# Side-chain swaps in a minibinder against BrxF

The target was BrxF from Thermotogae, a P-loop-containing protein of the BREX-3 system. The sequence used may represent a single domain.

Target sequence: MRNLVKGDYSFIRNSLFERLQGKEPGLLLLAGGNDQERSSLMNDVANELNAEVLNLNFVLSKEMKTLSMNERPLRASRFLSELVNSRELLLLDHIEILFEPQLKLLPIQILRKAARTTPIIANWPGSIENEFAIYAQRGHPEFMEVRLDSEIIFKIE

The site combined helices and loops. The target's helices supplied hydrophobic Phe58, Met64 and Ile97 alongside basic Lys62, Lys65 and Arg72, while its loops added Asn55, His94, His140 and acidic Glu100 and Glu142. A 63-residue minibinder faced this surface with three helices and a short tail.

Starting design: MTEEEREEARIEVILEATKEEFKKRGIPFDPDPSLTTPQAKLAQLLSGPYSKLVRKIVFKVHD

Predicted complex (target, then binder):
């Protein structure tokens, strides 16, 4: 896979930092290791870039808690667009809420769209197998399997 | 009551509902005692192993 960078924690941290310094638009996924390692790595990189890591489960839940079920899909989509427009760089952690069926989002597609104008690094909660991003298990309401194309994968091993 | 105070009150309702649901399921409700705000406590819960359940409670409290 030509868009896969893999190595230990330090190698991935340094590689991701160098990539994000250029501020080139595009969707990057942080994968592998365990949840704590990926979050720690995100925080390390954010600190060096003097940037904020957004907890998407939290910020999007805050937007949704005052809305009825029918209001949530459009408002979730608008909120994500507003995040992109307000920042030159997005560092997203805890993105599982994007898979919530009630929000009717296509998680990878919405991130790709946002990444056309803004560099985005997202902590990937699922797995990356071959050229596929996979979340949850087949049969589960949140299941997703999407072929990756131009995304760059930073995998901690 | 300010918008900030309303926000905190809503989050406190969510935290109490989460505590009750965890009790029903036998899940320890043990937020980090160093967290001093309702917002930080909710953010921690939404980052943990039961984040999906917590998210469902967030969506349910308004509905």
């Amino acid at each position: 896979m030509r868009n896969l960078v893999k190595g230990d924690y330090s190698f991935i941290r340094n590689s991701l930092f160098e990539r994000l310094q250029g501020k080139e638009p595009g969707l990057l996924l942080l994968a592998g290791g365990n949840d704590q390692e990926r979050s720690s790595l995100m925080n390390d990189v954010a600190n060096e870039l003097n940037a904020e890591v957004l907890n998407l489960n939290f910020v999007l839940s805050k937007e949704m808690k005052t809305l009825s079920m029918n209001e949530r899909p459009l408002r979730a989509s608008r909120f994500l667009s507003e995040l992109v427009n307000s920042r030159e760089l997005l560092l997203l952690d805890h993105i599982e809420i994007l898979f919530e069926p009630q929000l009717k989002l296509l998680p990878i597609q919405i991130l790709r769209k946002a990444a056309r104008t803004t560099p985005i690094i997202a902590n990937w909660p699922g797995s990356i197998e071959n050229e596929f991003a996979i979340y949850a298990q087949r049969g589960h309401p949140e299941f997703m399997e999407v072929r990756l194309d131009s995304e760059i994968i930073f995998k901690i091993e | 009551m300010t918008e900030e105070e309303r926000e905190e009150a809503r989050i406190e309702v969510i935290l109490e509902a989460t505590k009750e649901e965890f009790k029903k399921r036998g899940i320890p409700f043990d937020p980090d005692p160093s967290l001093t705000t309702p917002q930080a406590k909710l953010a921690q819960l939404l980052s943990g192993p039961y984040s999906k359940l917590v998210r469902k409670i967030v969506f349910k409290v308004h509905d």

All structures and outcomes here were computed, and none was measured at the bench. Each variant made one swap in the incumbent, the best design up to that point, and was compared with it.

## Ser47Arg

Ser47, in the binder's second helix, hydrogen-bonded to the target's Asn55 and lay against its His94. With arginine there, the modelled interaction became far weaker. No reliable binding arrangement emerged, perhaps because a long, charged side chain could not fit the space serine had occupied.

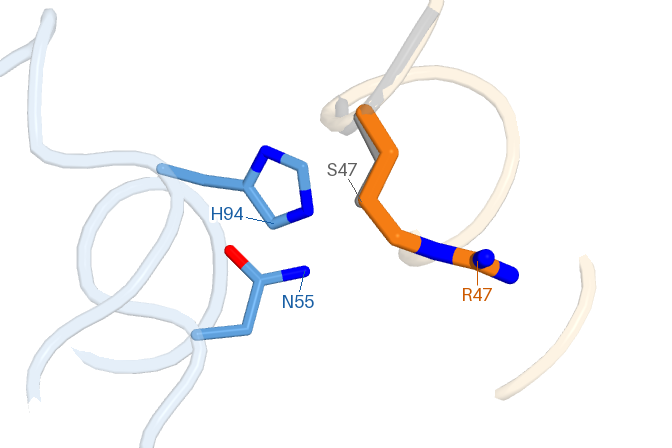
Ser47Arg overlaid on the earlier pose near Asn55 and His94, with the old side chain gray, the new one orange and target residues blue. In every panel, a dashed line is a polar contact in that particular model; only those that persist from model to model count as bonds in the text.

## Phe59Glu

From the binder's third helix, Phe59 touched the target's Met64, Arg72, Ile97, Glu100, Gln102 and Leu103, and shared a backbone hydrogen bond with Arg72. Glutamate weakened the modelled interaction severely and left the binder's placement uncertain. A carboxylate was probably ill suited to a partly hydrophobic patch that already included an acid.

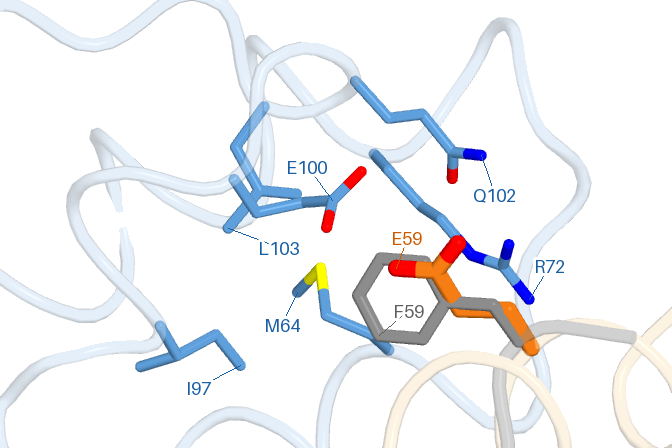
Phe59Glu overlaid on the earlier pose among target Met64, Arg72, Ile97 and Glu100.

## Ala43Gln

Ala43, in the binder's second helix, rested on the target's Phe58. The modelled interaction was weaker with glutamine, and the complex could not be placed with confidence. A polar amide may have been a poorer neighbor for the ring than alanine's methyl group.

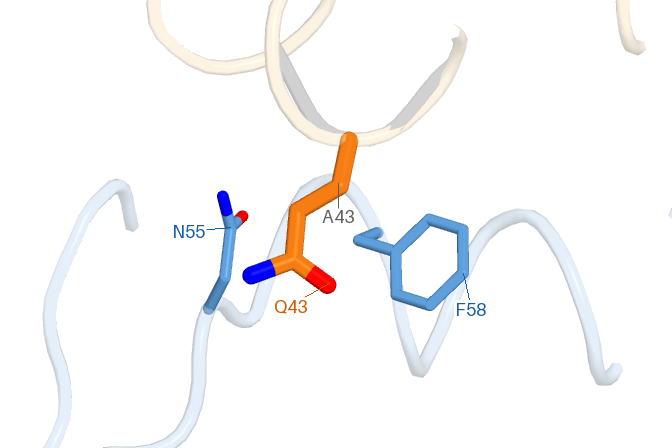
Ala43Gln beside target Asn55 and Phe58.

## His62Thr

In the binder's tail, His62 lay along the target's Lys65, Thr66 and Leu67, hydrogen-bonding to the backbone of Lys65 and Leu67. Threonine brought a steep drop in modelled strength. No dependable geometry remained, but the shorter side chain plausibly failed to reach those backbone groups.

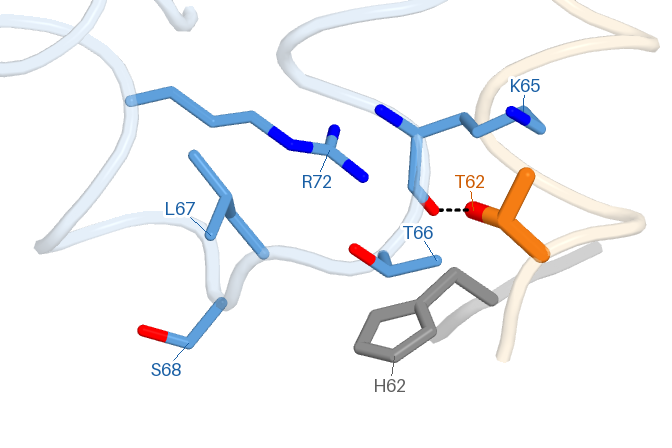
His62Thr near target Lys65, Thr66 and Leu67.

## Phe59Tyr

This swap added a hydroxyl to the binder ring that lay among the target's Met64, Arg72 and Ile97. The modelled interaction became much weaker, and the binder found no convincing position. The site may have lacked room for the longer side chain or a partner for its polar tip.

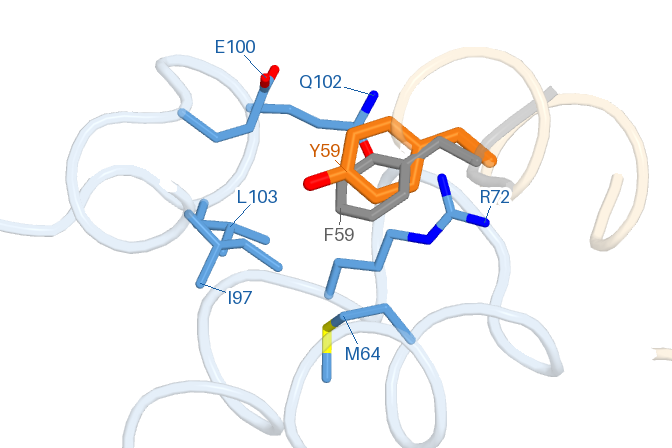
Phe59Tyr overlaid on the earlier pose among target Met64, Arg72, Ile97 and Leu103.

## Ala43Thr

Threonine replaced the binder alanine that touched the target's Phe58. Modelled strength fell sharply, with no trustworthy complex to inspect. Threonine is branched next to the backbone and less comfortable in a helix than alanine, which may have disturbed this contact.

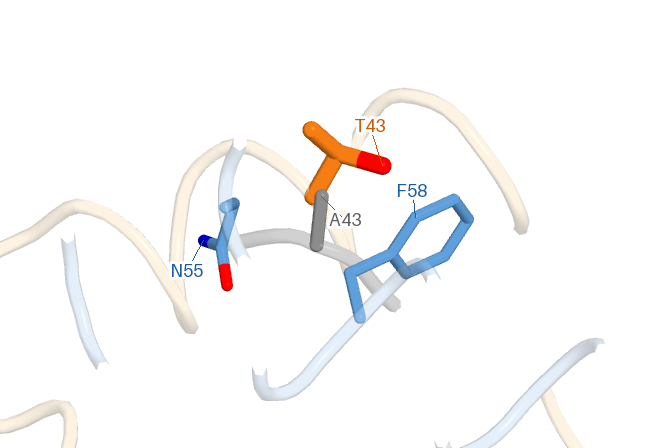
Ala43Thr beside target Asn55 and Phe58.

## Ala43Leu

Leucine put a larger hydrocarbon where the binder's Ala43 met the target's Phe58. The result was a far weaker modelled interaction and an unresolved binding mode. Hydrophobicity alone was evidently insufficient, and the forked side chain may have sat awkwardly against the ring.

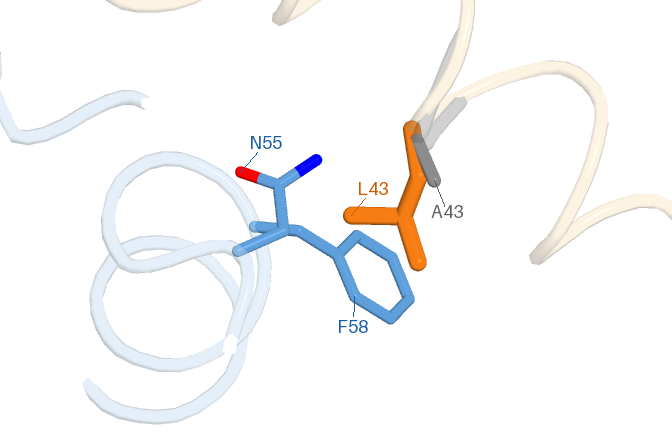
Ala43Leu overlaid on the earlier pose beside target Asn55 and Phe58.

## Arg55Met

Arg55, in the binder's third helix, lay against the target's Ile97 and formed salt bridges with its Glu100 and Glu142. Methionine left the modelled interaction far weaker and the docking uncertain. It could offer a long nonpolar chain but no charge, so the likely cost was the loss of the salt bridges.

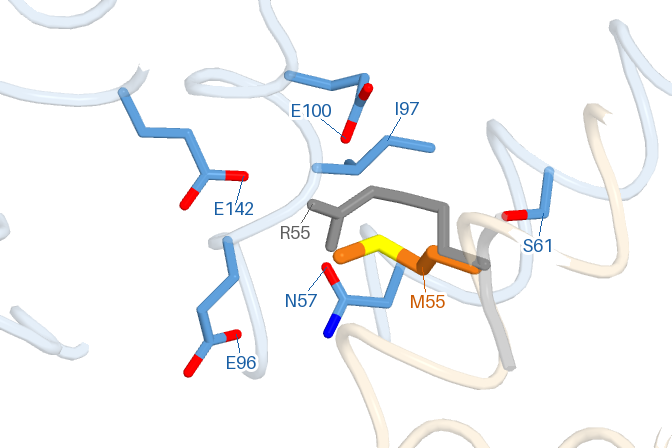
Arg55Met near target Ile97, Glu100 and Glu142.

## Asp63Ile

The binder's last residue, Asp63, only grazed the target's Leu67, Ser68, Met69 and Arg72. With isoleucine, the modelled interaction weakened greatly and no clear placement survived. Such faint contacts did not explain the loss, although attraction between aspartate and the target's Arg72 might have mattered.

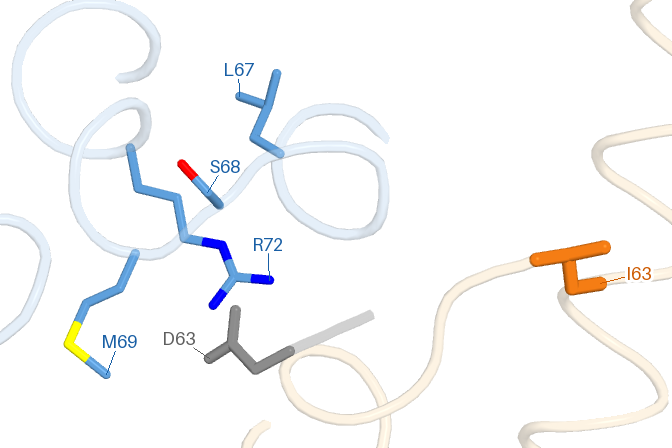
Asp63Ile overlaid on the earlier pose near target Leu67, Ser68, Met69 and Arg72.

## Arg55Gln

Glutamine took the place of the binder arginine that bridged the target's Glu100 and Glu142. A large loss of modelled strength followed, without a credible bound arrangement. Since both a polar and a nonpolar neutral residue had fared badly, positive charge seemed the likeliest requirement.

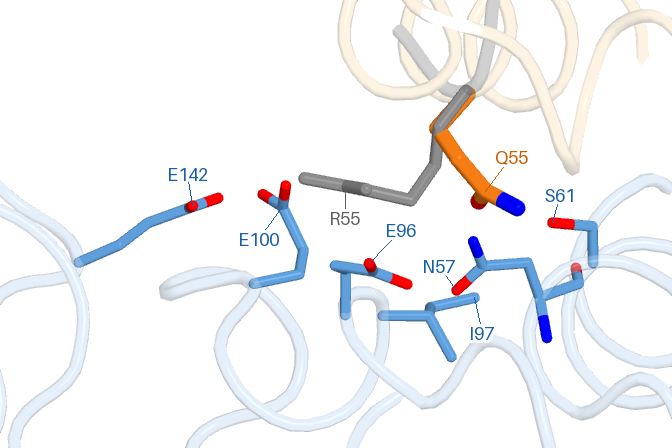
Arg55Gln overlaid on the earlier pose near target Ile97, Glu100 and Glu142.

## Ala43Ser

Serine added just a hydroxyl to the binder methyl group resting on the target's Phe58. The modelled interaction was much weaker, and the binder's position became doubtful. Bulk could hardly account for this, so alanine's nonpolar surface and preference for helices may both have counted.

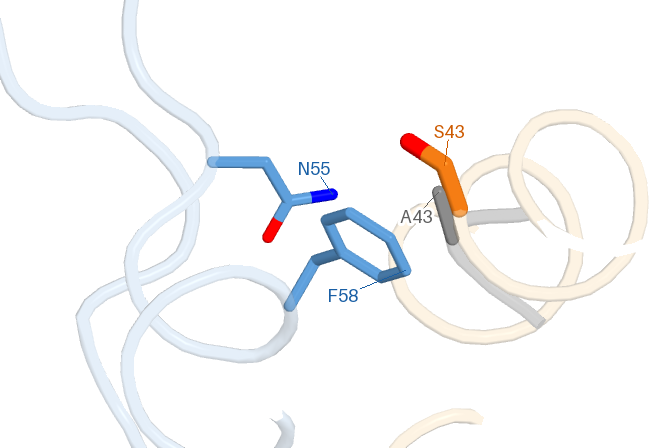
Ala43Ser beside target Asn55 and Phe58.

## Gln39Ile

Gln39, a helical turn before the binder's Ala43, also leaned on the target's Phe58. Isoleucine weakened the modelled interaction drastically. With no reliable structure the cause stayed unclear, though a stiff, branched side chain may have followed the ring less well than flexible glutamine.

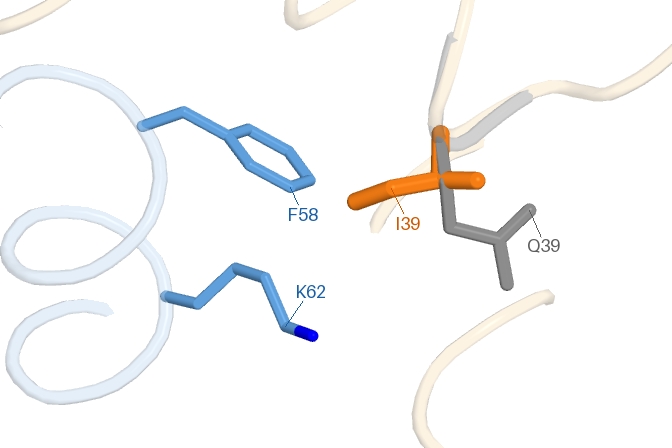
Gln39Ile overlaid on the earlier pose near target Phe58 and Lys62.

## Ser47Ala

This swap removed the hydroxyl from the binder's Ser47, which hydrogen-bonded to the target's Asn55 and touched its His94. The modelled interaction grew stronger, and the variant became the incumbent.

Ala47 kept the His94 contact but gave up the hydrogen bond. Elsewhere, the binder's Arg55 gained contact with the target's Glu96, and the binder's Glu7 traded its salt bridge to the target's Lys62 for simple packing. The binder's Ile14 and Val58 lost touch with the target's Lys65 and Ser61, respectively. Taken with the arginine result, this suggested that a small, helix-favoring residue mattered more than the hydrogen bond.

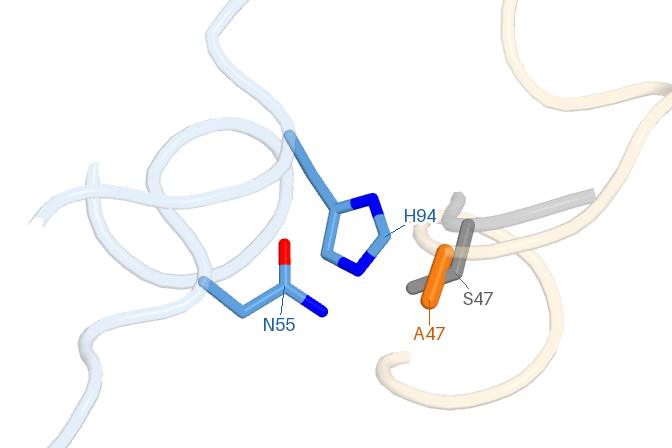
Ser47Ala beside target Asn55 and His94.

## Ala43Glu

In the new incumbent, the binder's Ala43 touched the target's Phe58 and made a backbone hydrogen bond to its Asn55. Glutamate made the modelled interaction weaker, so alanine stayed.

Both local contacts persisted, while distant ones shifted. For example, the binder's Ile11 gained contact with the target's Lys65 as the binder's Arg10 lost it. These changes gave no clear explanation, but like the other replacements here, glutamate probably suited the aromatic surface less well than a plain methyl group.

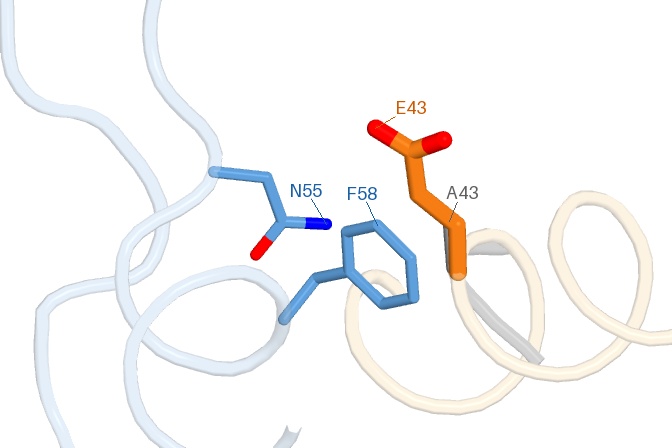
Ala43Glu beside target Asn55 and Phe58.

## Lys52Arg

Lys52, in the binder's third helix, lay against the target's Glu142 and formed a salt bridge with it. Arginine strengthened the modelled interaction and was carried forward with Ala47.

Arg52 retained those contacts and also reached the target's His140. The binder's Lys56 gained a salt bridge to the target's Glu100, and the binder's Val58 met the target's Lys65, although the binder's Arg55 left the target's Glu96. The broad, flat guanidinium group probably covered more of this loop while preserving the charge pairing.

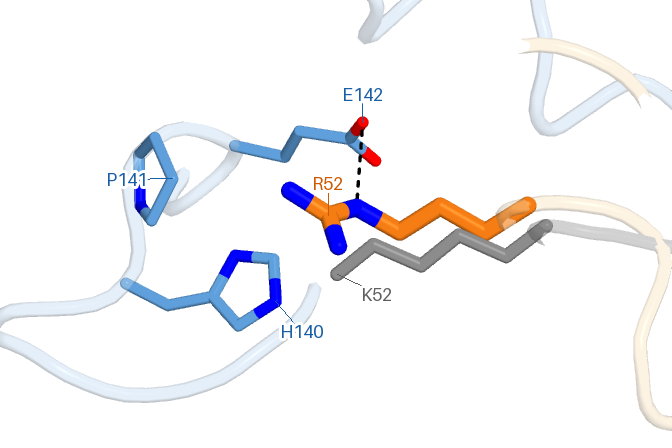
Lys52Arg near target His140, Pro141 and Glu142.

## Phe59Leu

Leucine replaced the binder ring that touched the target's Met64, Arg72, Ile97, Glu100, Gln102 and Leu103. The modelled interaction became stronger, and this variant took over as incumbent.

Leu59 kept Met64, Ile97 and Arg72, including the backbone hydrogen bond, and exchanged the other target contacts for Ser61. The binder's Ile14 regained the target's Lys65, its Val61 reached the target's Met69, and its Lys56 added a salt bridge to the target's Glu142. A more compact hydrophobic side chain may have let the third helix settle better, avoiding the polarity of glutamate and tyrosine.

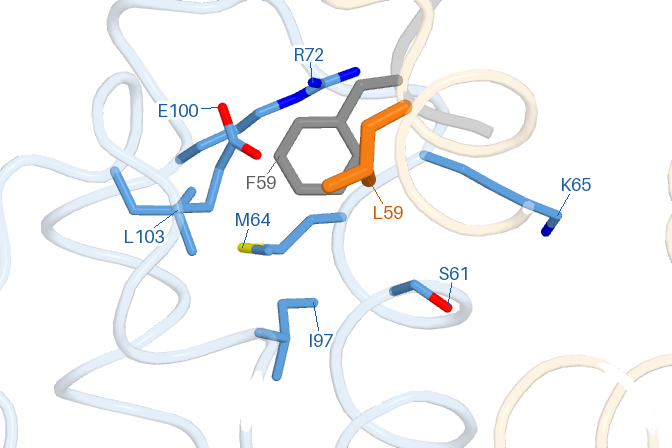
Phe59Leu among target Ser61, Met64, Arg72 and Ile97.

## Arg10Glu

In the binder's first helix, Arg10 touched the target's Thr66 and sat close to its like-charged Lys65. Reversing the charge left the modelled interaction about as strong as before, and the incumbent stood.

Glu10 formed a salt bridge with Lys65 but lost Thr66. The binder's Glu7 gained packing against that same target lysine, while the binder's Ile14 and Val58 lost theirs. The better electrostatics may simply have been offset by lost packing.

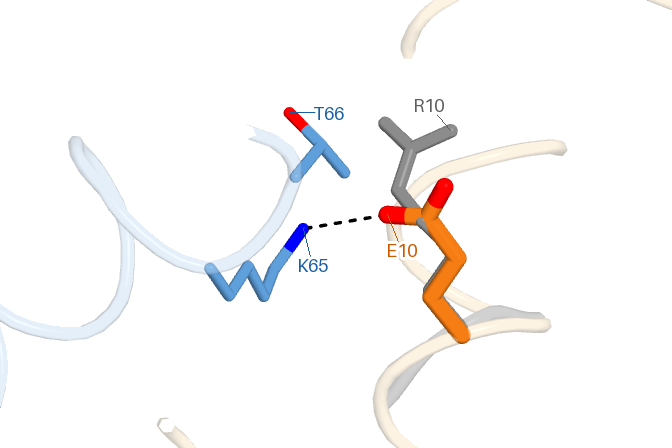
Arg10Glu near target Lys65 and Thr66.

## Leu59Ile

The binder's Leu59, in contact with the target's Ser61, Met64, Arg72 and Ile97, was exchanged for its isomer. Modelled strength dropped steeply, no secure placement was found, and leucine was retained. With size and hydrophobicity essentially unchanged, shape was the probable cause: isoleucine branches closer to the backbone than either leucine or phenylalanine.

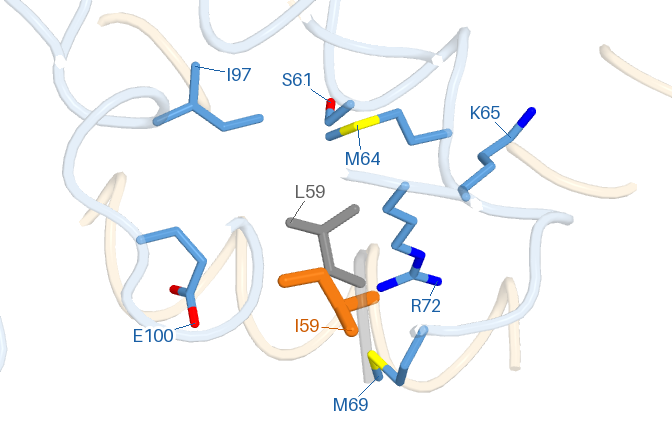
Leu59Ile overlaid on the earlier pose among target Ser61, Met64, Arg72 and Ile97.

## The final design

The best design carried Ser47Ala+Lys52Arg+Phe59Leu. Its modelled interaction was far stronger than that of the starting design, and its interface was predicted with confidence.

Final sequence: MTEEEREEARIEVILEATKEEFKKRGIPFDPDPSLTTPQAKLAQLLAGPYSRLVRKIVLKVHD

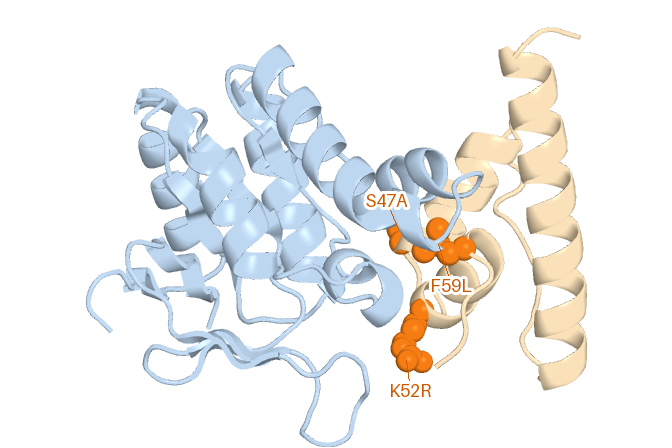
The final complex, with the target pale blue, the binder pale orange and the side chains that differ from the start as orange spheres.

## What this target wants from a binder

The predictions favored a close fit from the binder's second helix, where Gln39, Leu42, Ala43 and Leu46 covered the target's Phe58. Alanine was preferred to everything tried at binder position 43, and isoleucine was a poor substitute at 39. At binder position 47, facing the target's His94, alanine did better than serine and far better than arginine.

On the third helix, the predictions favored positive charge toward the target's Glu100 and Glu142, supplied by the binder's Arg52, Arg55 and Lys56. Neutral replacements at 55 were strongly disfavored. Binder position 59, against the target's Met64 and Ile97, called for a hydrophobic side chain of a particular shape: leucine did best, then phenylalanine, while glutamate, tyrosine and isoleucine were choices to avoid.

The binder's tail deserved caution, since replacing His62 or Asp63 in the starting design carried large predicted costs, even though His62 was no longer among the final contacts. Binder position 10 accepted either arginine or glutamate. Overall, the predictions favored modest adjustments that preserved the charge pairing with the target's glutamates and refined the fit against its nonpolar surfaces.